The starting design is a nanobody of 114 residues, modelled against small ribosomal subunit protein bS6 from Candidatus Paceibacterota.

Target sequence: MSLKILPKKEIRAYELTLLLPANLTSDELETARGELRELLKKHQATITEEADWGRKYLAYTIKHTGTRHNEANYLHWIVSTAPKQIAKLEFELHNAPRVIRHLLVVAEPKKNPAPTPTEEKQAV

Starting design: QVQLVESGGGLVQVGGSLRLSCVVSGSTLGIKLMGWYRQAPGKRREMVADIFSDGFILYAGSVKGRFTISRDNAKKTSYLQMNNVKPEDTGVYYCRLERGAVYWGQGTQVTVSS

In silico complex, binder last:
Amino acid sequence: MSLKILPKKEIRAYELTLLLPANLTSDELETARGELRELLKKHQATITEEADWGRKYLAYTIKHTGTRHNEANYLHWIVSTAPKQIAKLEFELHNAPRVIRHLLVVAEPKKNPAPTPTEEKQAV
Amino acid sequence: QVQLVESGGGLVQVGGSLRLSCVVSGSTLGIKLMGWYRQAPGKRREMVADIFSDGFILYAGSVKGRFTISRDNAKKTSYLQMNNVKPEDTGVYYCRLERGAVYWGQGTQVTVSS
């Protein structure tokens, strides 16, 4: 099938959890979000949902890049991309200076997904 | 392949305590995150607590200082210790596990009575 577009079986949905510093200004937070959107676009990742689950509180104060943290902005995004892109994304997310922690896992297409309500974002 | 069974729910008085357990059956290799979520009637499911494989722990602001998440790797179990419970803690509590994919338990009901 020399002219046929390759099958789409290489595209999967992933849950991307991102913890960003709570001490970022509004402008810095939006800059960080934009950088993350561009990183995902670079790896042919389509963001199908962006959710802000609000401020979350660490059990203990931690240091990350010389800054102490006791809370974080918790973002939960749904992204679609080829599985072969995941190792590259993991590497770049690990090295992103504004990302305290990330988690990238295959999304489950079943009922009862993790909560992503807009109301939680506004309550923070 | 992986199943989560919650237990320990029930009726508890305001100000009281309750301990929830989540037992993982099947392979536990590569678990990245275990968490607890809850859903009250007519509300969306919300995050309560997460514990990462390296011991990093997060809480929702509404439960910080009152609830404690922990895990026992030998028993393949996650715990949620709920202290000083309030009426707004009423709901179905779900165990969540992340290992390459997301897994949910069927939930256990917690009802806080005055």
């Amino acid at each position: 099938m020399s002219l046929k577009i390759l099958p789409k079986k290489e595209i999967r949905a992933y849950e991307l959890t991102l913890l960003l510093p709570a001490n970022l200004t509004s402008d810095e937070l939006e800059t960080a979000r934009g950088e993350l959107r561009e990183l995902l676009k670079k790896h042919q990742a389509t963001i199908t949902e962006e959710a802000d689950w609000g401020r979350k509180y660490l059990a203990y104060t931690i240091k990350h890049t010389g800054t102490r943290h006791n809370e974080a902005n918790y973002l939960h995004w749904i992204v679609s991309t080829a599985p072969k892109q995941i190792a590259k994304l993991e590497f770049e997310l690990h090295n992103a200076p504004r990302v305290i922690r990330h988690l990238l896992v295959v999304a489950e297409p079943k009922k009862n997904p993790a909560p992503t309500p807009t109301e939680e974002k506004q309550a923070v | 392949q992986v199943q989560l069974v919650e237990s320990g729910g029930g009726l508890v008085q305001v100000g009281g305590s309750l301990r929830l357990s989540c037992v993982v059956s099947g392979s536990t290799l590569g678990i990245k995150l275990m968490g607890w979520y809850r859903q009250a009637p007519g509300k969306r499911r919300e995050m309560v607590a997460d514990i990462f494989s390296d011991g990093f722990i997060l809480y929702a602001g509404s439960v910080k200082g009152r609830f404690t998440i922990s895990r026992d790797n030998a028993k393949k179990t996650s715990y949620l210790q709920m202290n000083n419970v309030k009426p707004e803690d009423t709901g179905v509590y779900y165990c969540r596990l992340e290992r390459g994919a997301v897994y949910w338990g069927q939930g256990t009901q917690v009802t806080v009575s005055s």

All structures and binding effects here are model predictions, not experimental findings. Residues are numbered sequentially along each chain, not by an antibody scheme.

The binder sits against the target's strands. Its CDR2 lays F52, F56 and L58 over a largely hydrophobic patch that includes target L19, L58 and L103, while binder I57 and Y59 pair backbone to backbone with target A59 and Y57. CDR1 also touches target L103, CDR3 reaches target E15 and V105, and the framework rests on target W53 and K56. Each round makes substitutions in the working design, the best binder so far, and is judged against it.

Is binding to the target diminished in the D54W + R96N variant?

Prediction: Yes, greatly diminished. Binder D54 forms a salt bridge with target R101, and binder R96 forms one with target E15. The neutral replacements can make neither, and the variant has no reliable pose. Lost charge pairing is a likely cause, though the two effects cannot be separated.

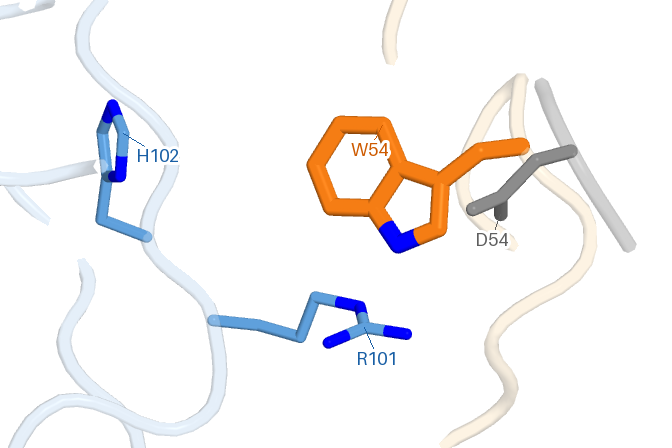
D54W near target R101 and H102, with the old side chain gray, the new one orange and target residues blue. Here and below, any dashes link polar atoms that lie close in one sampled model; a bond that most other predictions lack is treated as absent in the text.

Should D50R + E98D go forward into affinity maturation?

Prediction: No; it seems to undermine binding severely. Binder D50 hydrogen-bonds to target Y74, while binder E98 lies against target L103 and V105. With a long, positive side chain at 50 and a shorter acid at 98, the binder cannot be placed with confidence. Either substitution could be responsible.

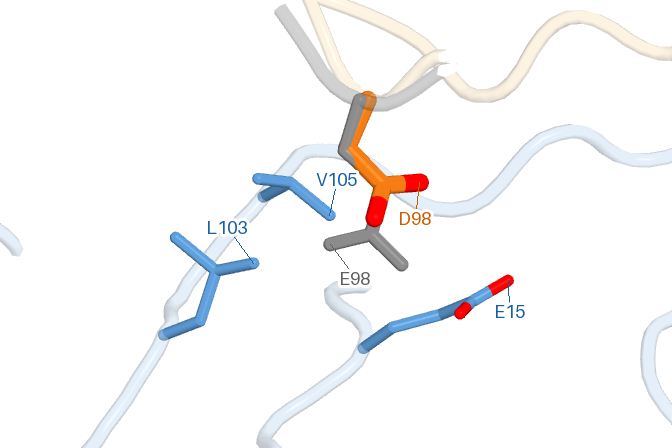
E98D laid onto the earlier design's pose, with target E15, L103 and V105.

Could L58F cost the binder some of its grip on the target?

Prediction: Yes, the grip loosens sharply. Binder L58 nestles among target L19, L58 and Y74, and no dependable pose emerges with phenylalanine. Both side chains are hydrophobic, so the ring's bulk and shape may be the trouble.

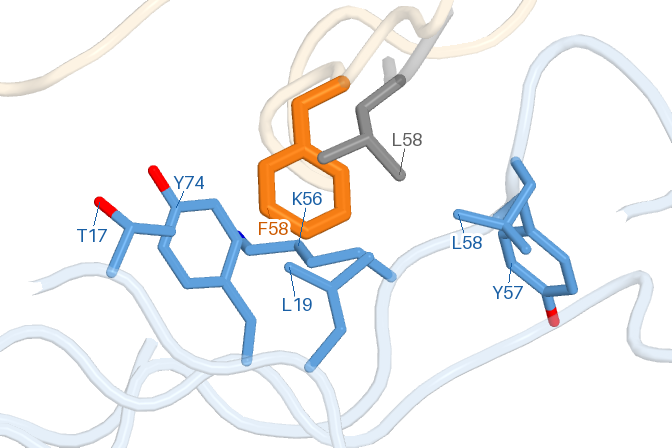
L58F among target residues including L19, L58 and Y74.

Could you tell me whether G100R improves affinity for the target?

Prediction: Yes, affinity improves, and G100R enters the working design. Glycine and arginine at this CDR3 position make the same backbone hydrogen bond with target V106, so the contacts do not explain the gain. Replacing a flexible glycine may steady the loop.

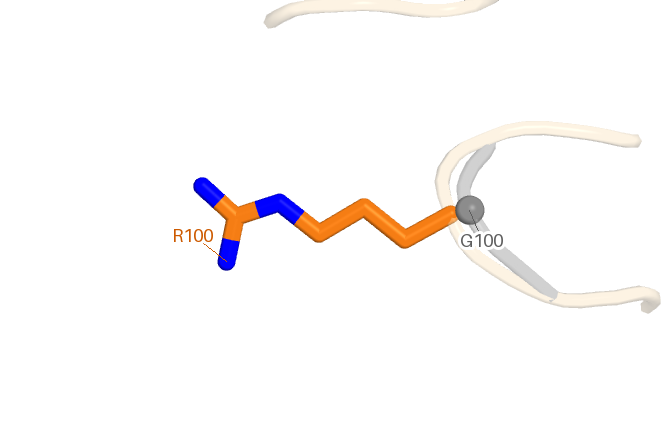
G100R, with no target residue close enough to be drawn.

Is the K32I variant expected to strengthen or weaken binding?

Prediction: It weakens binding greatly. Binder K32, in CDR1, leans on target L103, but the isoleucine variant finds no convincing pose. A short, branched side chain perhaps cannot stand in for lysine's long, flexible one, even beside a leucine.

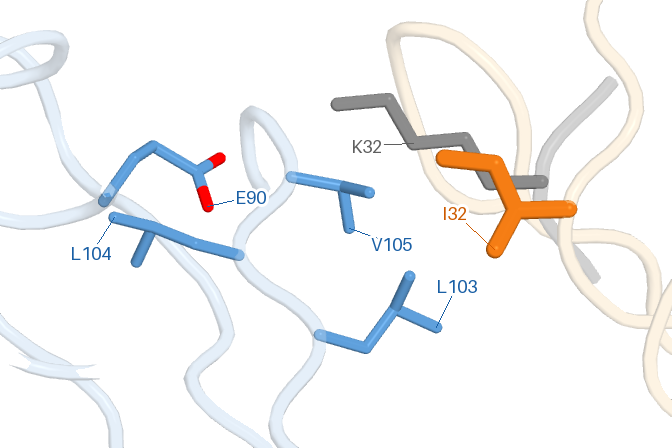
K32I with target E90, L103, L104 and V105.

I only have budget for variants that improve binding. Does D50G qualify?

Prediction: It doesn't; binding falls steeply. Glycine removes the CDR2 side chain that hydrogen-bonds to target Y74, and the binder's placement becomes uncertain. Together with the earlier variant containing D50R, this suggests that the tyrosine favors a short hydrogen-bond acceptor here.

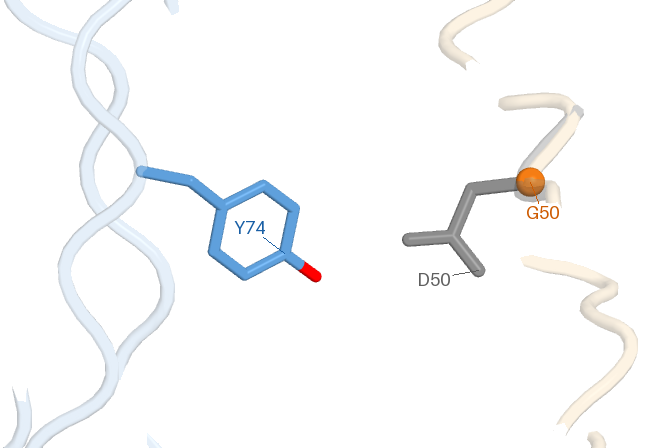
D50G laid onto the earlier design's pose, with target Y74.

Is binding diminished in the F52W variant?

Prediction: No; it is enhanced, and F52W is kept. Just before the change, binder F52 touches only target L103. Tryptophan retains that contact and also reaches target T17, L19, R101 and H102. Its larger ring system probably helps by covering more of the strand surface.

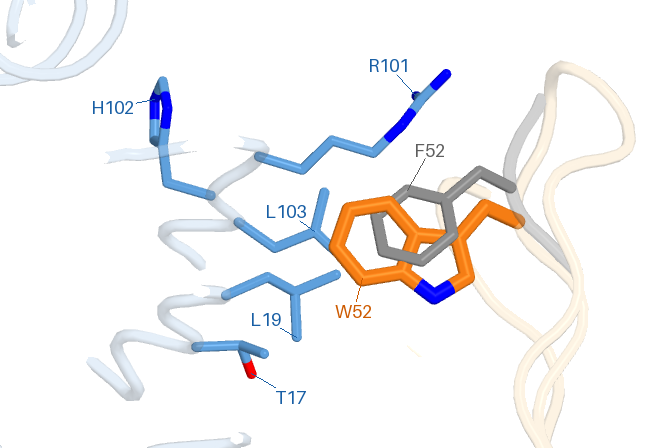
F52W with target T17, L19, R101, H102 and L103.

Should E98A be included in affinity maturation?

Prediction: Optional; binding seems about the same, and the working design keeps E98. This CDR3 glutamate rests on target V105 but lies near the like charge of target E15. Alanine only grazes target L103 and V105, and binder W52 loses contact with target T17 and L19. Reduced repulsion may offset reduced packing.

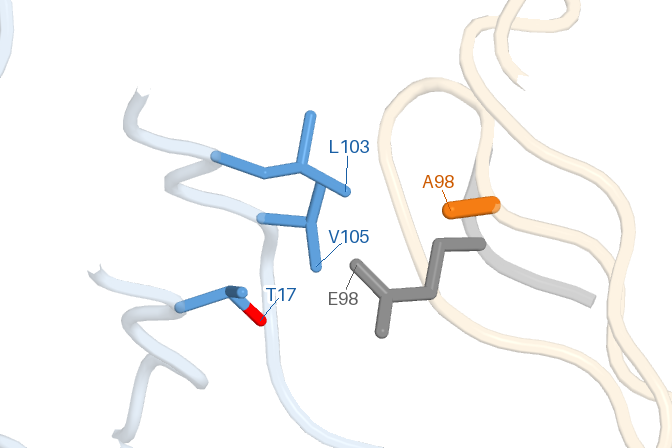
E98A with target T17, L103 and V105.

Could I57Y cost the binder some of its grip?

Prediction: Yes, the grip loosens a great deal. Like isoleucine, tyrosine at this CDR2 position lies against target A59 and bonds to its backbone. Nearby binder Y59 does lose its contact with that alanine, but this hardly explains so large a drop.

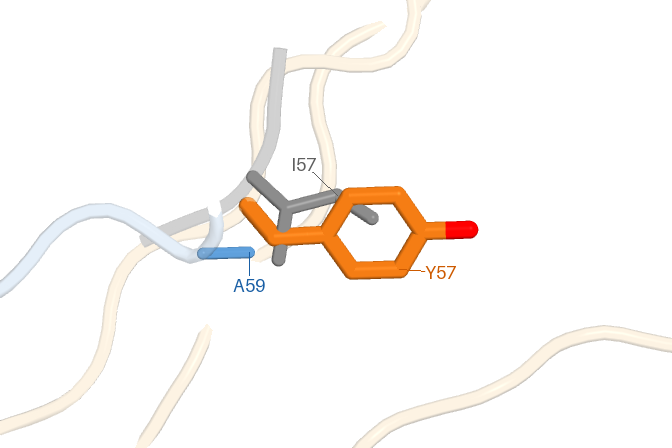
I57Y beside target A59.

Would you tell me whether F56M + V102H improves affinity?

Prediction: Yes, affinity improves, and both substitutions are carried forward. In CDR2, methionine keeps phenylalanine's contacts with target L19, L58 and R101 but gives up I62. In CDR3, valine's contact with target E15 and backbone bond to V106 give way to a histidine that hydrogen-bonds to target E49 and lies against K110.

The pose shifts as well. Binder R45 meets target W53, binder M47 gains a backbone hydrogen bond with target K56, and binder D50 settles against target Y74. Meanwhile binder W52, Y59 and R100 lose their links to target L19, A59 and V106, respectively. A polar histidine may suit its charged neighbors, but neither substitution can be credited alone.

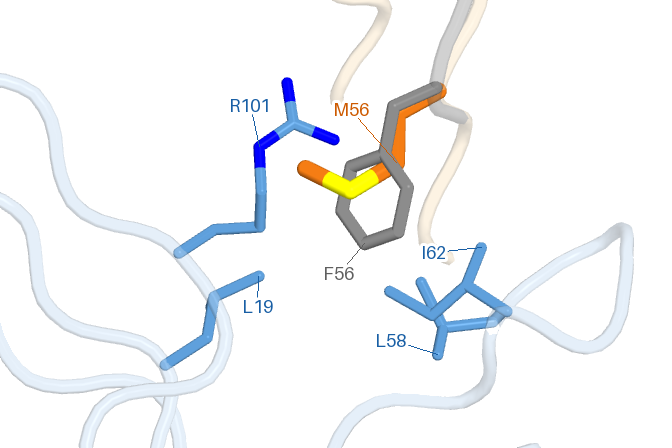
F56M with target L19, L58, I62 and R101.

Is W52L + L58K expected to strengthen or weaken binding?

Prediction: It weakens binding greatly. Binder W52 covers target T17, H102 and L103, and binder L58 meets target L19, K56 and L58. The variant has no trustworthy pose. Shrinking the first side chain and putting a charge among leucines with the second could both contribute.

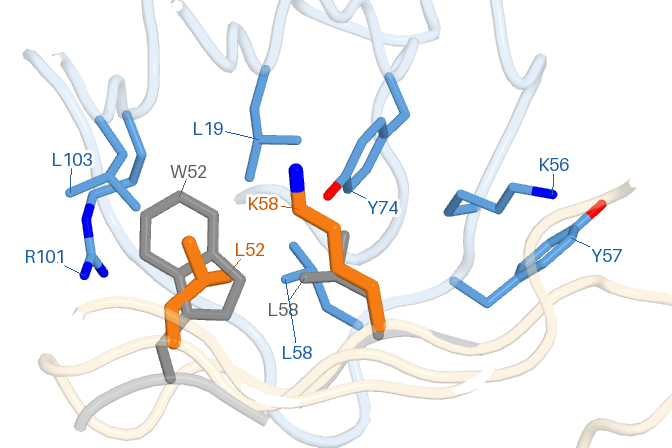
W52L + L58K laid onto the earlier design's pose, with target residues including L19, L58 and L103.

With a budget only for improved binders, does W52F + M56E qualify?

Prediction: It doesn't; binding drops sharply, and the pose becomes uncertain. W52F undoes an earlier gain, while M56E puts a carboxylate where methionine touches target L19, L58 and R101. Burying that charge beside leucines may outweigh any attraction to the arginine, though its effect is not isolated.

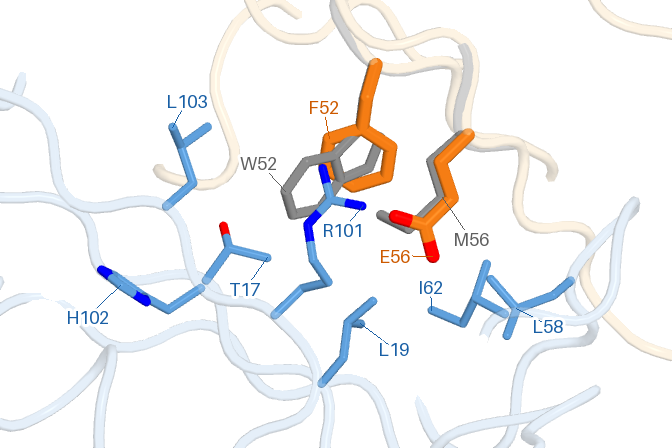
W52F + M56E laid onto the earlier design's pose, with target residues including L19, L58, R101 and L103.

Is binding diminished when E98A is made in the current working design?

Prediction: No, it is essentially undiminished, and E98 stays. Glutamate now lies against target L103 and V105, which alanine merely brushes. The pose shifts: binder W52 regains target L19, and binder G55 and M56 form backbone hydrogen bonds with target Y60. The recently gained contacts of binder R45, M47 and D50 disappear, so the trade appears even.

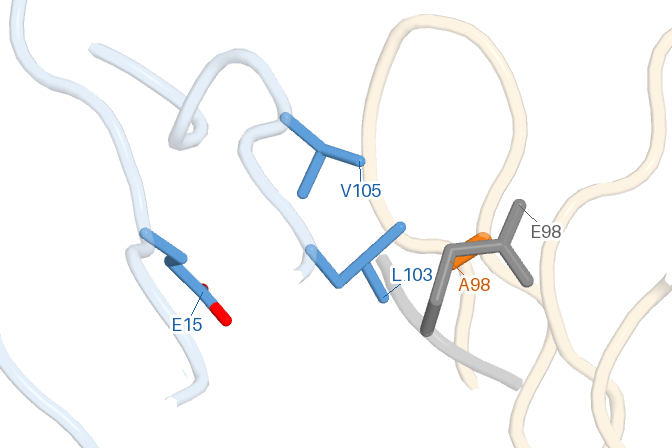
E98A with target E15, L103 and V105.

Should L58D go into affinity maturation?

Prediction: No; it seems to undermine binding badly. Aspartate replaces the binder leucine that fits against target L19, K56 and L58, and no credible pose remains. Since phenylalanine also fares poorly, the site probably needs both leucine's hydrophobicity and its shape.

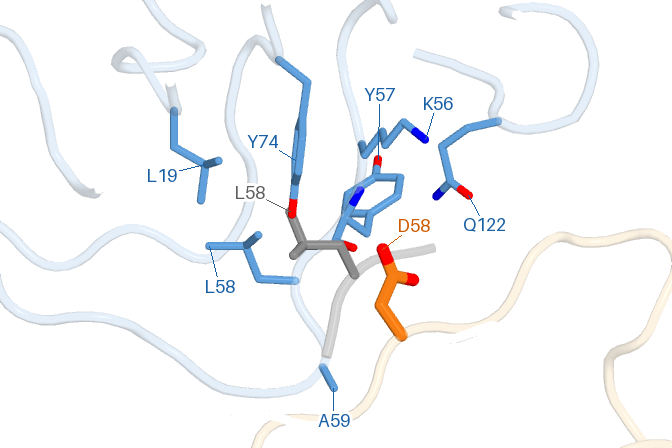
L58D among target residues including L19, K56, L58 and Y74.

Could R99V cost the binder some of its hold on the target?

Prediction: Yes, the hold slackens greatly. Binder R99, in CDR3, pairs backbone to backbone with target E108, whereas valine only skims target V105. The pose shifts, and binder W52 regains target L19, but binder R45, M47 and D50 lose their newer contacts. Binder E98 now approaches target E15, and binder R100 approaches target R12, like-charge pairings that may add to the loss.

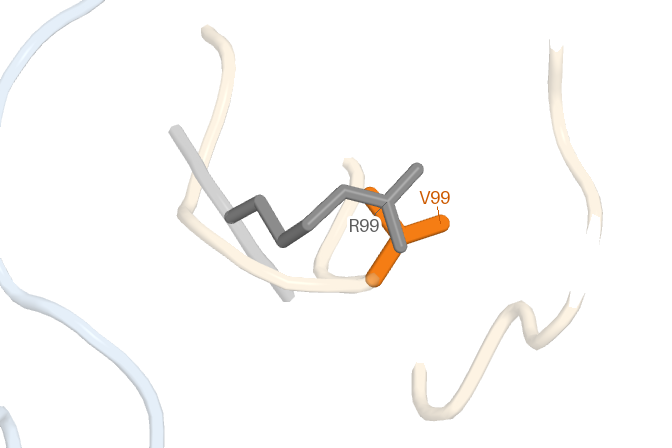
R99V with the old binder laid onto the new pose and no target residue close enough to be drawn.

Could you tell me whether L33I improves affinity?

Prediction: No, affinity is roughly steady, and L33 remains. Both isomers touch target L103 from CDR1. Binder W52 gains contact with target L19 and a hydrogen bond to target Y74, while binder R45 and A101 stop packing against target W53 and E15. These changes seem to balance.

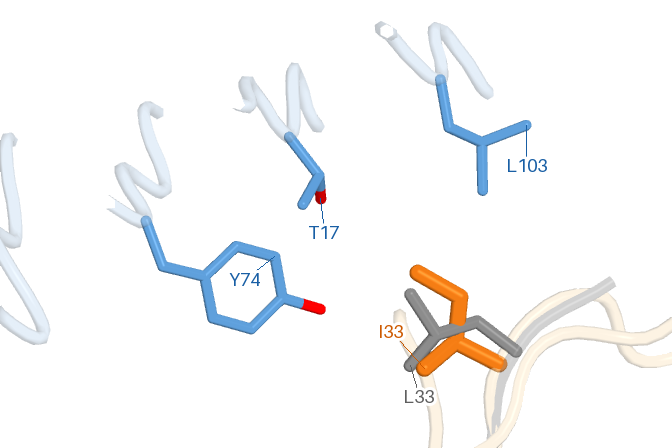
L33I with target T17, Y74 and L103.

Is L33F expected to strengthen or weaken binding?

Prediction: It weakens binding. Phenylalanine keeps leucine's contact with target L103, but binder M56 loses touch with target L58. Since isoleucine is tolerated, the ring's extra bulk may be disturbing the fit.

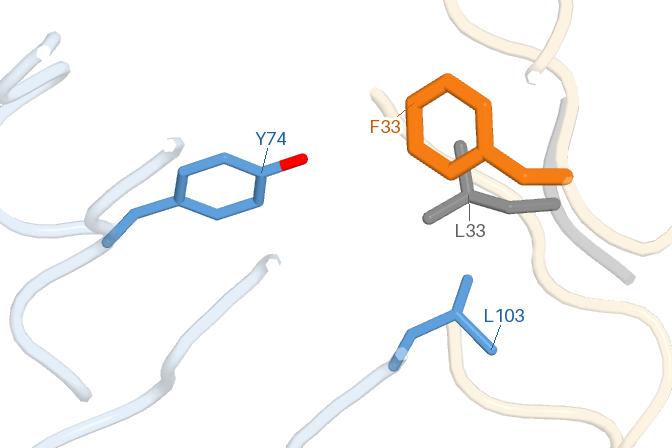
L33F with target Y74 and L103.

The best design overall carries F52W + F56M + G100R + V102H. It has a confidently modelled interface and is predicted to bind far better than the starting design.

Final design: QVQLVESGGGLVQVGGSLRLSCVVSGSTLGIKLMGWYRQAPGKRREMVADIWSDGMILYAGSVKGRFTISRDNAKKTSYLQMNNVKPEDTGVYYCRLERRAHYWGQGTQVTVSS

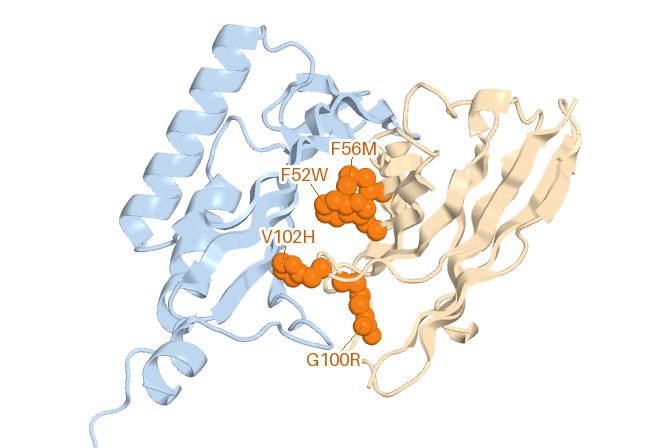
The whole final complex, with the target pale blue, the binder pale orange and side chains that differ from the start as orange spheres.

Against this target, the predictions favor a hydrophobic CDR2 fitted to target L19, L58 and L103. On the binder, that means a broad tryptophan at 52, leucine at 58 and isoleucine at 57, where the two backbones pair. Methionine at 56 is favored together with histidine at 102, which reaches target E49.

Around that core, they favor binder D50 facing target Y74, lysine at 32, leucine or isoleucine at 33, and arginines at 99 and 100. Binder D54 and R96 are best retained, although the evidence covers them only as a pair and only R96 keeps its salt bridge in the final design. Binder position 98 tolerates alanine. The predictions argue against aromatic rings at binder positions 33, 57 and 58, charges within the hydrophobic patch, and removal of the aspartate that bonds to target Y74.